# Reading a nanobody interface on a Rhodovarius HPt protein

The target is an HPt domain-containing protein from Rhodovarius crocodyli: MTRAYEAIDKIRSEVSTDYAGHQPSAVELSRLRSSLHALRGAASHVSDALPLSHCTPELLQAEGTILLAATAEVQAFRRRHPLGRRAA

The starting binder is a nanobody, numbered sequentially along its chain: QVQLQESGGGLVQAGGSLRLSCAASGSIVSDLITGWYRQAPGKQRELVAVISFGGTNYADSVKGRFTISRDNAKNTVYLQMDSLRPEDTAVYYCNAISLSGGAKSYWGQGTQVTVSS

Backbone model:
């Protein structure tokens, strides 16, 4: 089972690879990286709480919500900065 | 300590619209991951929509009908609900996850939405 912080790390890596050398906006890419870093930190805190013998539905729901938020950030960024239009 | 106050629920006929508000205090909404959940009688609470810093996500059952948004000046998150159906009848809850202090989760008291046929 992939934890949210692991999935977010994969997303961060994919964004870094996809946009390496393609600079539609250095400021917007930096904001995305900061947002994903913050979301990854939150996901890690939730993951650390899960082994404490009281894994609650609220913790599992929070983990899922954080991952969906990270996905939403990347999807919005990719809509604003499509790779295929200019790179082709 | 984050506090959330929902408002805007009520009774509406099928096909109608409502806008729910979630006013936050104790933190600024730009530091929060905010979402709307709903719970119908006899069902488990389900995610409806989530808003992050620059993006949104929706449950499949509401895509194209509901829109989540944020007004940072009013420290408020909204859920615009259009084309309402009787199946949307539920208590709607605002949820916020703080990104500081260990990913703490906060809930509002809920607001009832009733959609009559």
């Amino acid at each position: 089972m992939t934890r949210a912080y692991e999935a977010i790390d994969k997303i961060r890596s994919e964004v870094s690879t996809d946009y390496a050398g393609h600079q539609p906006s250095a400021v917007e890419l930096s904001r995305l990286r900061s947002s994903l870093h913050a979301l990854r930190g939150a996901a890690s805190h939730v993951s650390d709480a899960l082994p404490l013998s009281h894994c609650t539905p609220e913790l599992l729901q929070a983990e899922g919500t954080i991952l969906l938020a990270a996905t939403a950030e990347v999807q919005a960024f990719r809509r604003r900065h499509p790779l295929g239009r200019r790179a082709a | 300590q984050v506090q959330l106050q929902e408002s805007g629920g009520g009774l509406v006929q099928a096909g109608g619209s409502l806008r729910l508000s979630c006013a936050a205090s104790g933190s600024i909404v730009s530091d929060l991951i905010t979402g709307w959940y709903r719970q119908a009688p006899g069902k488990q609470r389900e995610l409806v929509a989530v808003i992050s810093f620059g993006g949104t996500n929706y449950a499949d059952s509401v895509k194209g009908r509901f829109t989540i948004s944020r007004d940072n000046a009013k420290n408020t998150v909204y859920l615009q609900m259009d084309s309402l159906r009787p199946e949307d009848t539920a208590v709607y809850y605002c949820n916020a996850i703080s990104l500081s202090g260990g990913a703490k989760s906060y809930w509002g008291q809920g607001t009832q939405v009733t959609v009559s046929s």

Nothing here is measured in a lab; every structure and outcome is a computed prediction.

## 1. V50T

The binder's V50, in CDR2, rests against the target's L68. Is V50T a neutral change for binding?

No, it is predicted to be detrimental, and the candidate has no reliable docked structure. Threonine is shaped like valine but swaps a methyl for a hydroxyl, which probably suits a leucine neighbour poorly.

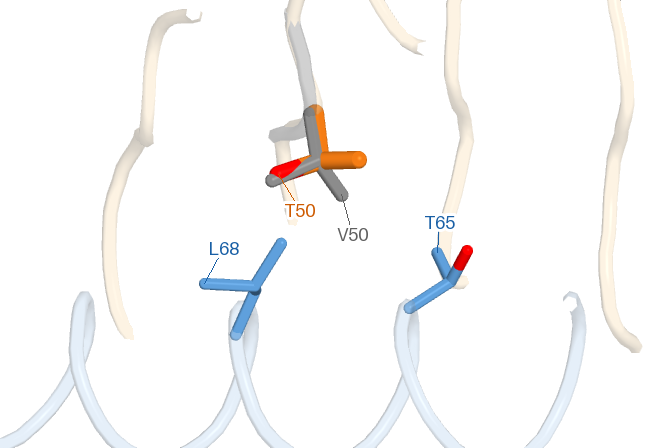
V50T laid onto the earlier design's pose near target T65 and L68, with the old side chain gray, the new one orange and target residues blue. The close-ups each come from a single predicted structure, whose polar contacts are dashed; the text counts only contacts that most of the models share.

## 2. I97F

In CDR3, I97 lies against the target's A62, T65 and I66. True or false: with I97F, the binder no longer binds as well as the current lead, still the starting design.

True, it is predicted to bind less well. Its placement on the target becomes uncertain, perhaps because a rigid ring cannot fit where isoleucine meets the helix.

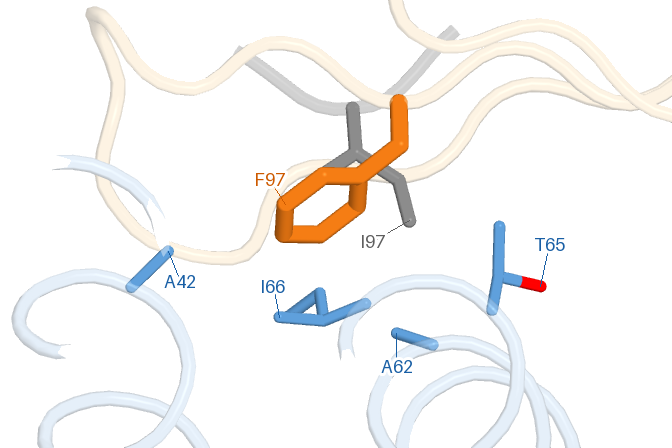
I97F with target A42, A62, T65 and I66.

## 3. G54N

G54, in CDR2, hydrogen-bonds through its backbone to the target's E73. What verdict would you give G54N?

Favourable; predicted binding goes up. Asparagine keeps the backbone bond and adds a side-chain bond to E73, whose carboxylate is a good acceptor for an amide. That likely outweighs a lost contact between binder F53 and target L39. This candidate becomes the current lead.

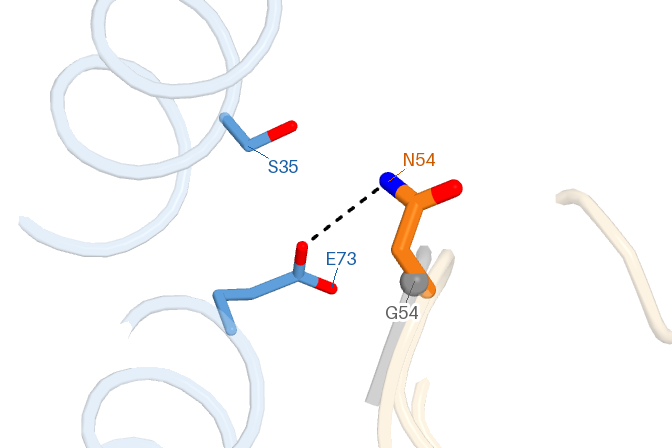
G54N with target S35 and E73.

## 4. N95Y

N95, at the base of CDR3, only grazes the target's T65. Does N95Y favour or disfavour binding?

It does neither, in the prediction. Tyrosine leans on T65 and hydrogen-bonds to the backbone of target A62, while binder F53 regains target S35 and L39. These added contacts bring no evident benefit, and the replacement is not kept.

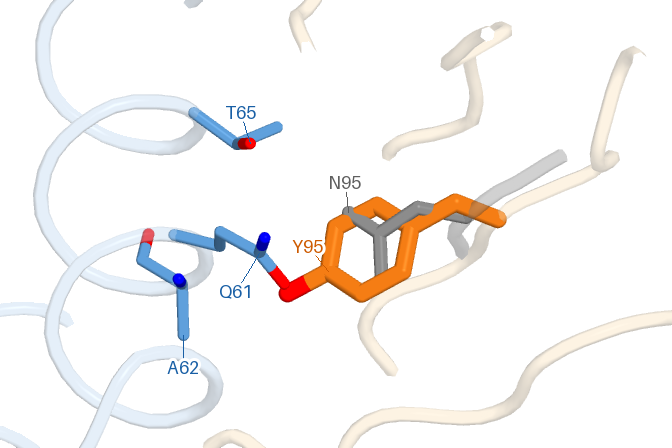
N95Y with target Q61, A62 and T65.

## 5. S52T/N95Y

S52, in CDR2, sits against the target's A69 and E73 and hydrogen-bonds to E73, while N95 skims target T65. Would S52T/N95Y make a stronger or weaker binder?

Weaker, by prediction. T52 keeps serine's contacts and Y95 rests on T65, so the contacts do not explain the drop. Since N95Y alone is neutral, suspicion falls on threonine's extra methyl, which may crowd a tight spot.

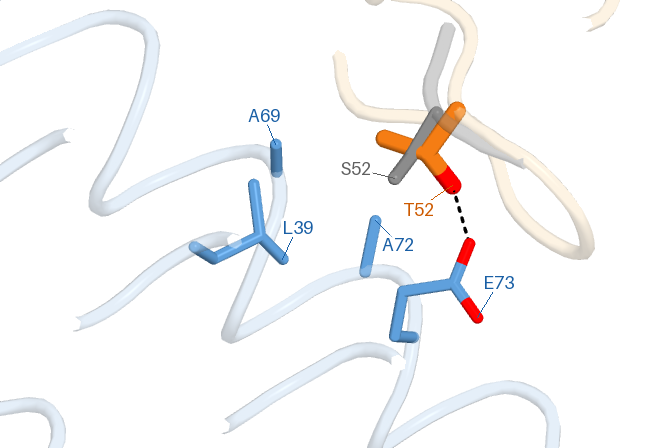
S52T with target L39, A69, A72 and E73.

## 6. N54Q/L99I

N54 bonds to the target's E73 through backbone and side chain, and L99, in CDR3, touches target A38 and L39. Is N54Q/L99I neutral for binding?

No, it is predicted to be beneficial. Q54 keeps the backbone bond, and its longer side chain bonds to target R80 instead. I99 covers target A38 and A42. Binder F53 returns to L39, and binder G55 gains a backbone bond to E73. The loops may settle better, though neither replacement can be credited alone. Both pass into the current lead.

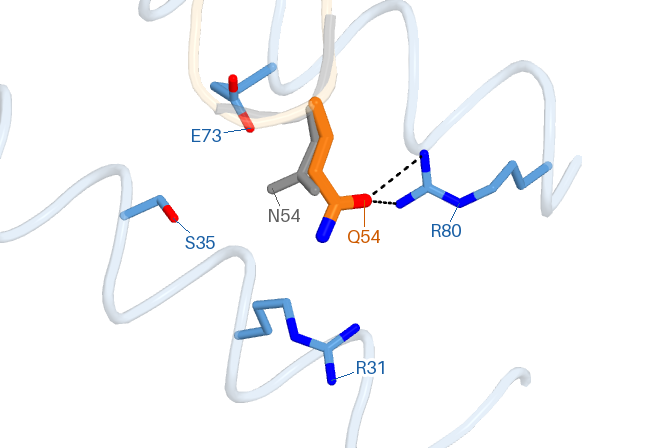
N54Q with target R31, S35, E73 and R80.

## 7. G55L

The backbone of G55, in CDR2, now bonds to the target's E73. True or false: G55L leaves the binder binding less well than the current lead.

True, and the predicted loss is large. No convincing complex emerges. Glycine takes little room and allows backbone angles that other residues resist, and the loop may need either property to reach E73.

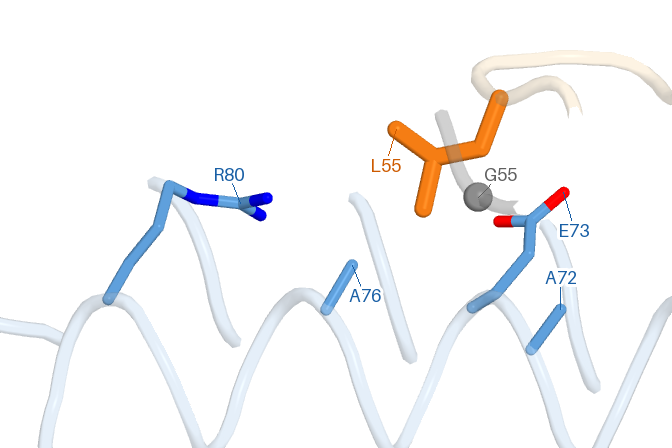
G55L with target A72, E73, A76 and R80.

## 8. S52L/Q54Y

S52 touches the target's A69 and bonds to E73, while Q54 bonds to target E73 and R80. What is the verdict on S52L/Q54Y?

Unfavourable; predicted binding goes down. L52 trades serine's contacts for target L39, and Y54 keeps only the backbone bond to E73. Nearby packing shifts, with binder V50 leaving target L68 and binder F53 leaving L39. Added bulk and lost hydrogen bonds are plausible causes, but the two replacements cannot be separated. Neither is kept.

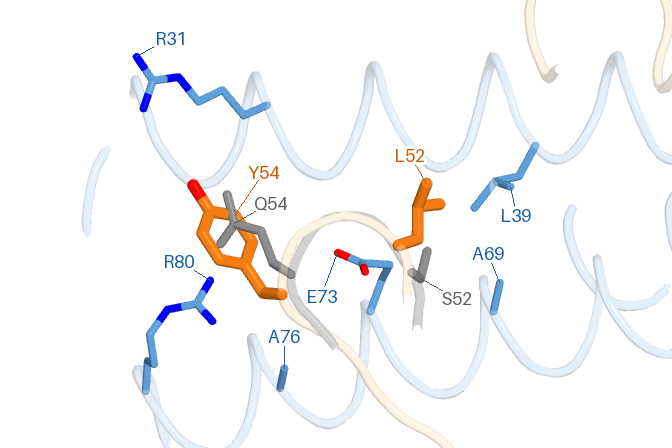
S52L/Q54Y with target R31, L39, A69, E73, A76 and R80.

## 9. G102S

G102, in CDR3, brushes the target's A42 and H45. Does G102S favour or disfavour binding?

It is predicted to disfavour binding. Serine makes only faint contact with H45, so the contacts say little about why. The loop may rely on glycine's flexibility.

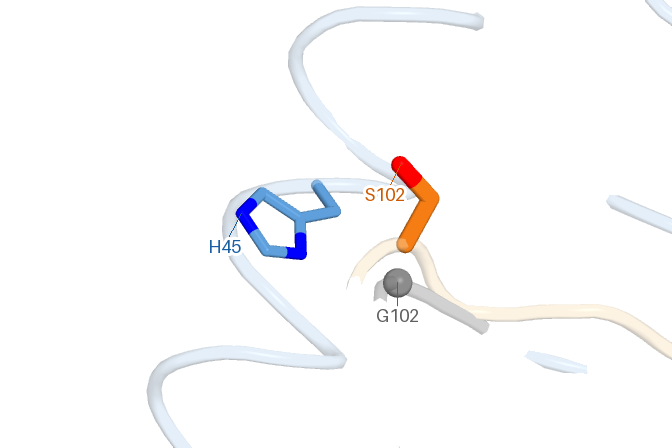
G102S with target H45.

## 10. F53A/G55E

F53, in CDR2, lies against the target's L39 and E73, and both F53 and G55 bond to E73 through their backbones. Would F53A/G55E give a stronger or weaker binder?

Much weaker, as modelled, with no dependable binding position. Alanine removes the ring that covers L39, while glutamate displaces the glycine and brings negative charge near E73. Either could be responsible.

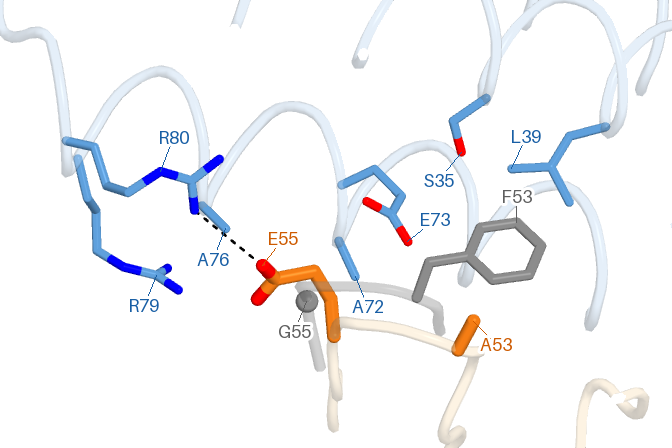
F53A/G55E with target S35, L39, A72, E73, A76, R79 and R80.

## 11. G55S/I99F

G55 offers its backbone to the target's E73, and I99 covers target A38 and A42. Is G55S/I99F a neutral change?

No, it is predicted to be strongly detrimental, and the binder cannot be placed with confidence. Even a small side chain at 55 may upset the loop, but phenylalanine could also be too bulky at 99.

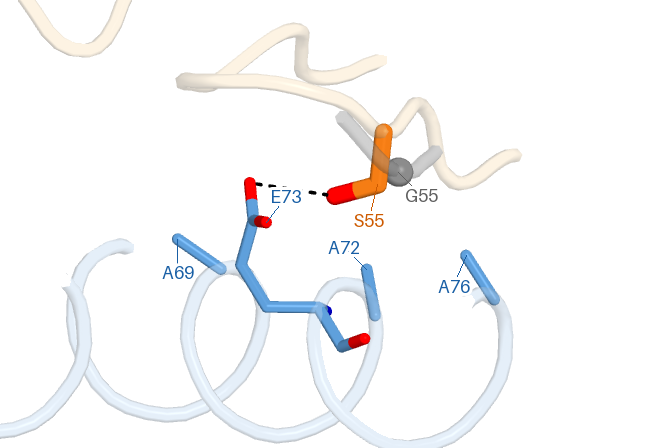
G55S with target A69, A72, E73 and A76.

## 12. N57I

N57, in CDR2, makes glancing contact with the target's L68, T71, A72 and Q75. True or false: with N57I, the binder no longer binds as well as the current lead.

False; it is predicted to bind better. Isoleucine settles onto L68, T71 and A72, and binder V50 gains contact with target T65 and A69. This largely nonpolar helix face probably suits a hydrocarbon side chain better than an amide. N57I joins the current lead.

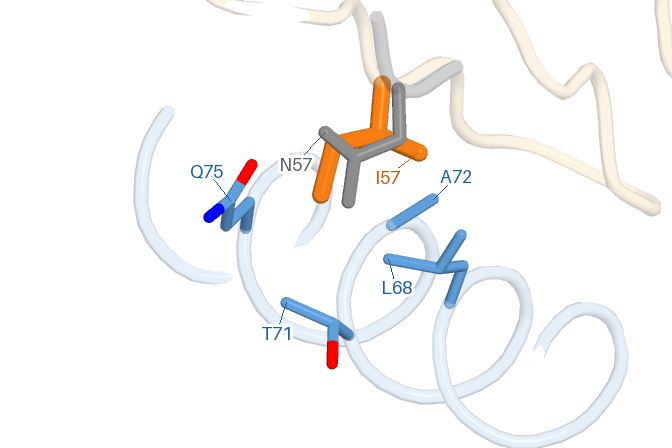
N57I with target L68, T71, A72 and Q75.

## 13. G55P/I99M

G55 still bonds to the target's E73, and I99 rests on target A38 and A42. What verdict does G55P/I99M earn?

Very unfavourable; predicted binding falls sharply and the docking is unreliable. Proline restricts the backbone and has no amide hydrogen to donate to E73. That is a likely cause, although methionine's share is unknown.

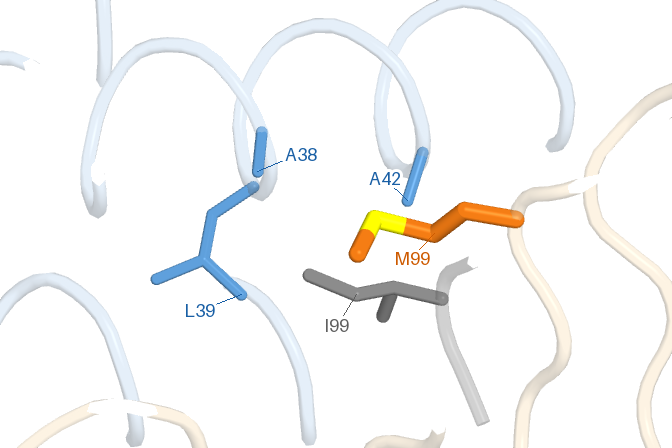
I99M with target A38, L39 and A42.

## 14. G102D

In the current lead, G102 just reaches the target's H45. Does G102D favour or disfavour binding?

The prediction is that it disfavours binding. D102 forms a backbone hydrogen bond to H45, and binder S105 gains a bond to target Q61, so the new contacts do not account for the loss. As with serine, giving up glycine may strain the loop.

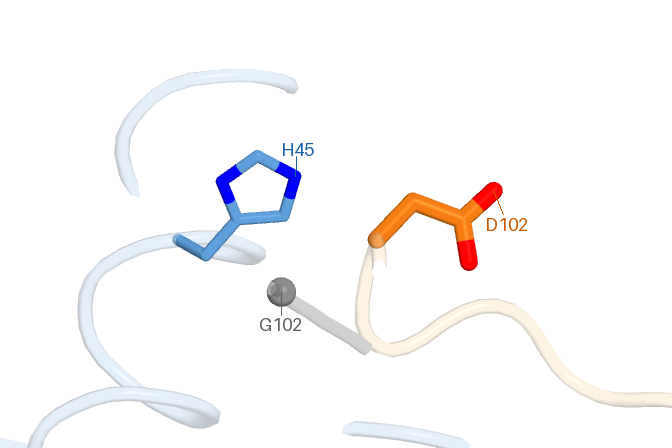
G102D with target H45.

## 15. S52I

S52 remains against the target's A69, hydrogen-bonded to E73. Would S52I yield a stronger or weaker binder?

Far weaker, by prediction, with no trustworthy arrangement on the target. Isoleucine removes the hydroxyl and adds branched bulk where space appears scarce.

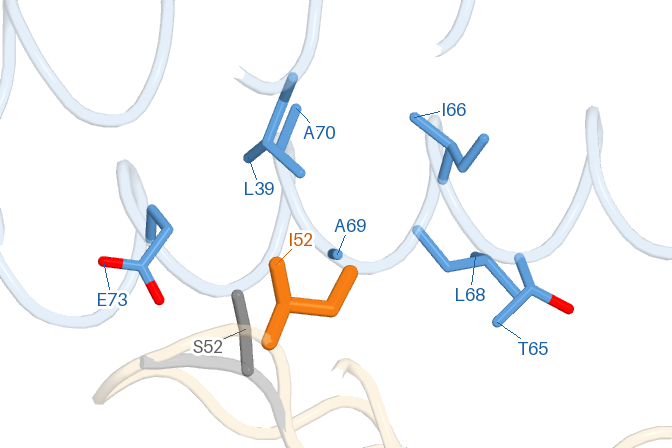
S52I laid onto the earlier design's pose near target L39, T65, I66, L68, A69, A70 and E73.

## 16. S52E

Is S52E neutral for binding, given that the serine touches the target's A69 and bonds to E73?

No, it is predicted to be severely detrimental, again leaving the complex unresolved. Glutamate is longer than serine and probably repels E73. Every larger residue tried here, alone or paired, fares worse, which suggests that size matters as well as charge.

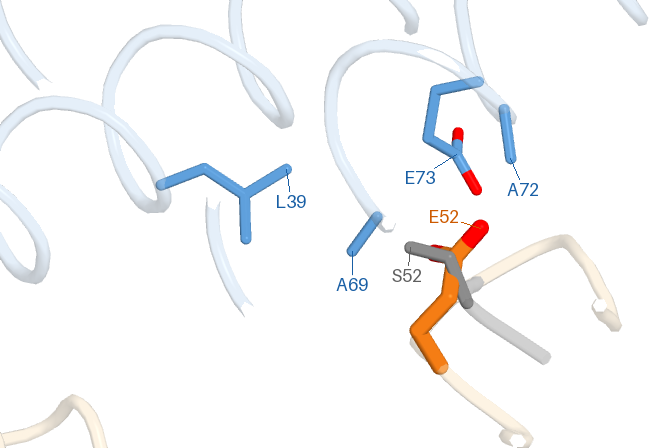
S52E with target L39, A69, A72 and E73.

## The resulting design

The best design overall comes from candidate 12 and carries G54Q/N57I/L99I relative to the start. It has a confidently modelled interface and is predicted to bind far better than the starting nanobody.

Its sequence is: QVQLQESGGGLVQAGGSLRLSCAASGSIVSDLITGWYRQAPGKQRELVAVISFQGTIYADSVKGRFTISRDNAKNTVYLQMDSLRPEDTAVYYCNAISISGGAKSYWGQGTQVTVSS

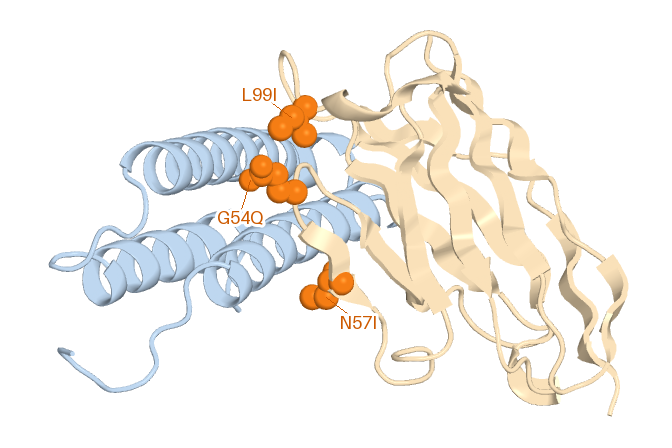
The whole final complex, with the target pale blue, the binder pale orange and the side chains that differ from the start as orange spheres.

## What does this target want from a binder?

The predictions favour nonpolar side chains of moderate size against its helices. The binder's V50 and I57 together cover target T65, L68, A69, T71 and A72. Binder I97 meets target A62, T65 and I66, binder I99 meets A38 and A42, and the ring of binder F53 covers S35 and L39. The binder's I33, Y37, L47, A103 and W107 complete the surface, though none is varied here.

The polar anchor is the target's E73, held by the binder's S52 side chain and the backbones of F53, Q54 and G55. The predictions favour serine at 52, glycine at 55 and an amide side chain at 54, although Q54's bond to target R80 is absent from the final model.

On the binder, they argue against enlarging 52, putting a hydroxyl at 50 or a ring at 97, and replacing the glycine at 55 or 102. Extra hydrogen bonds alone are no guarantee of better predicted binding, as Y95 and D102 show.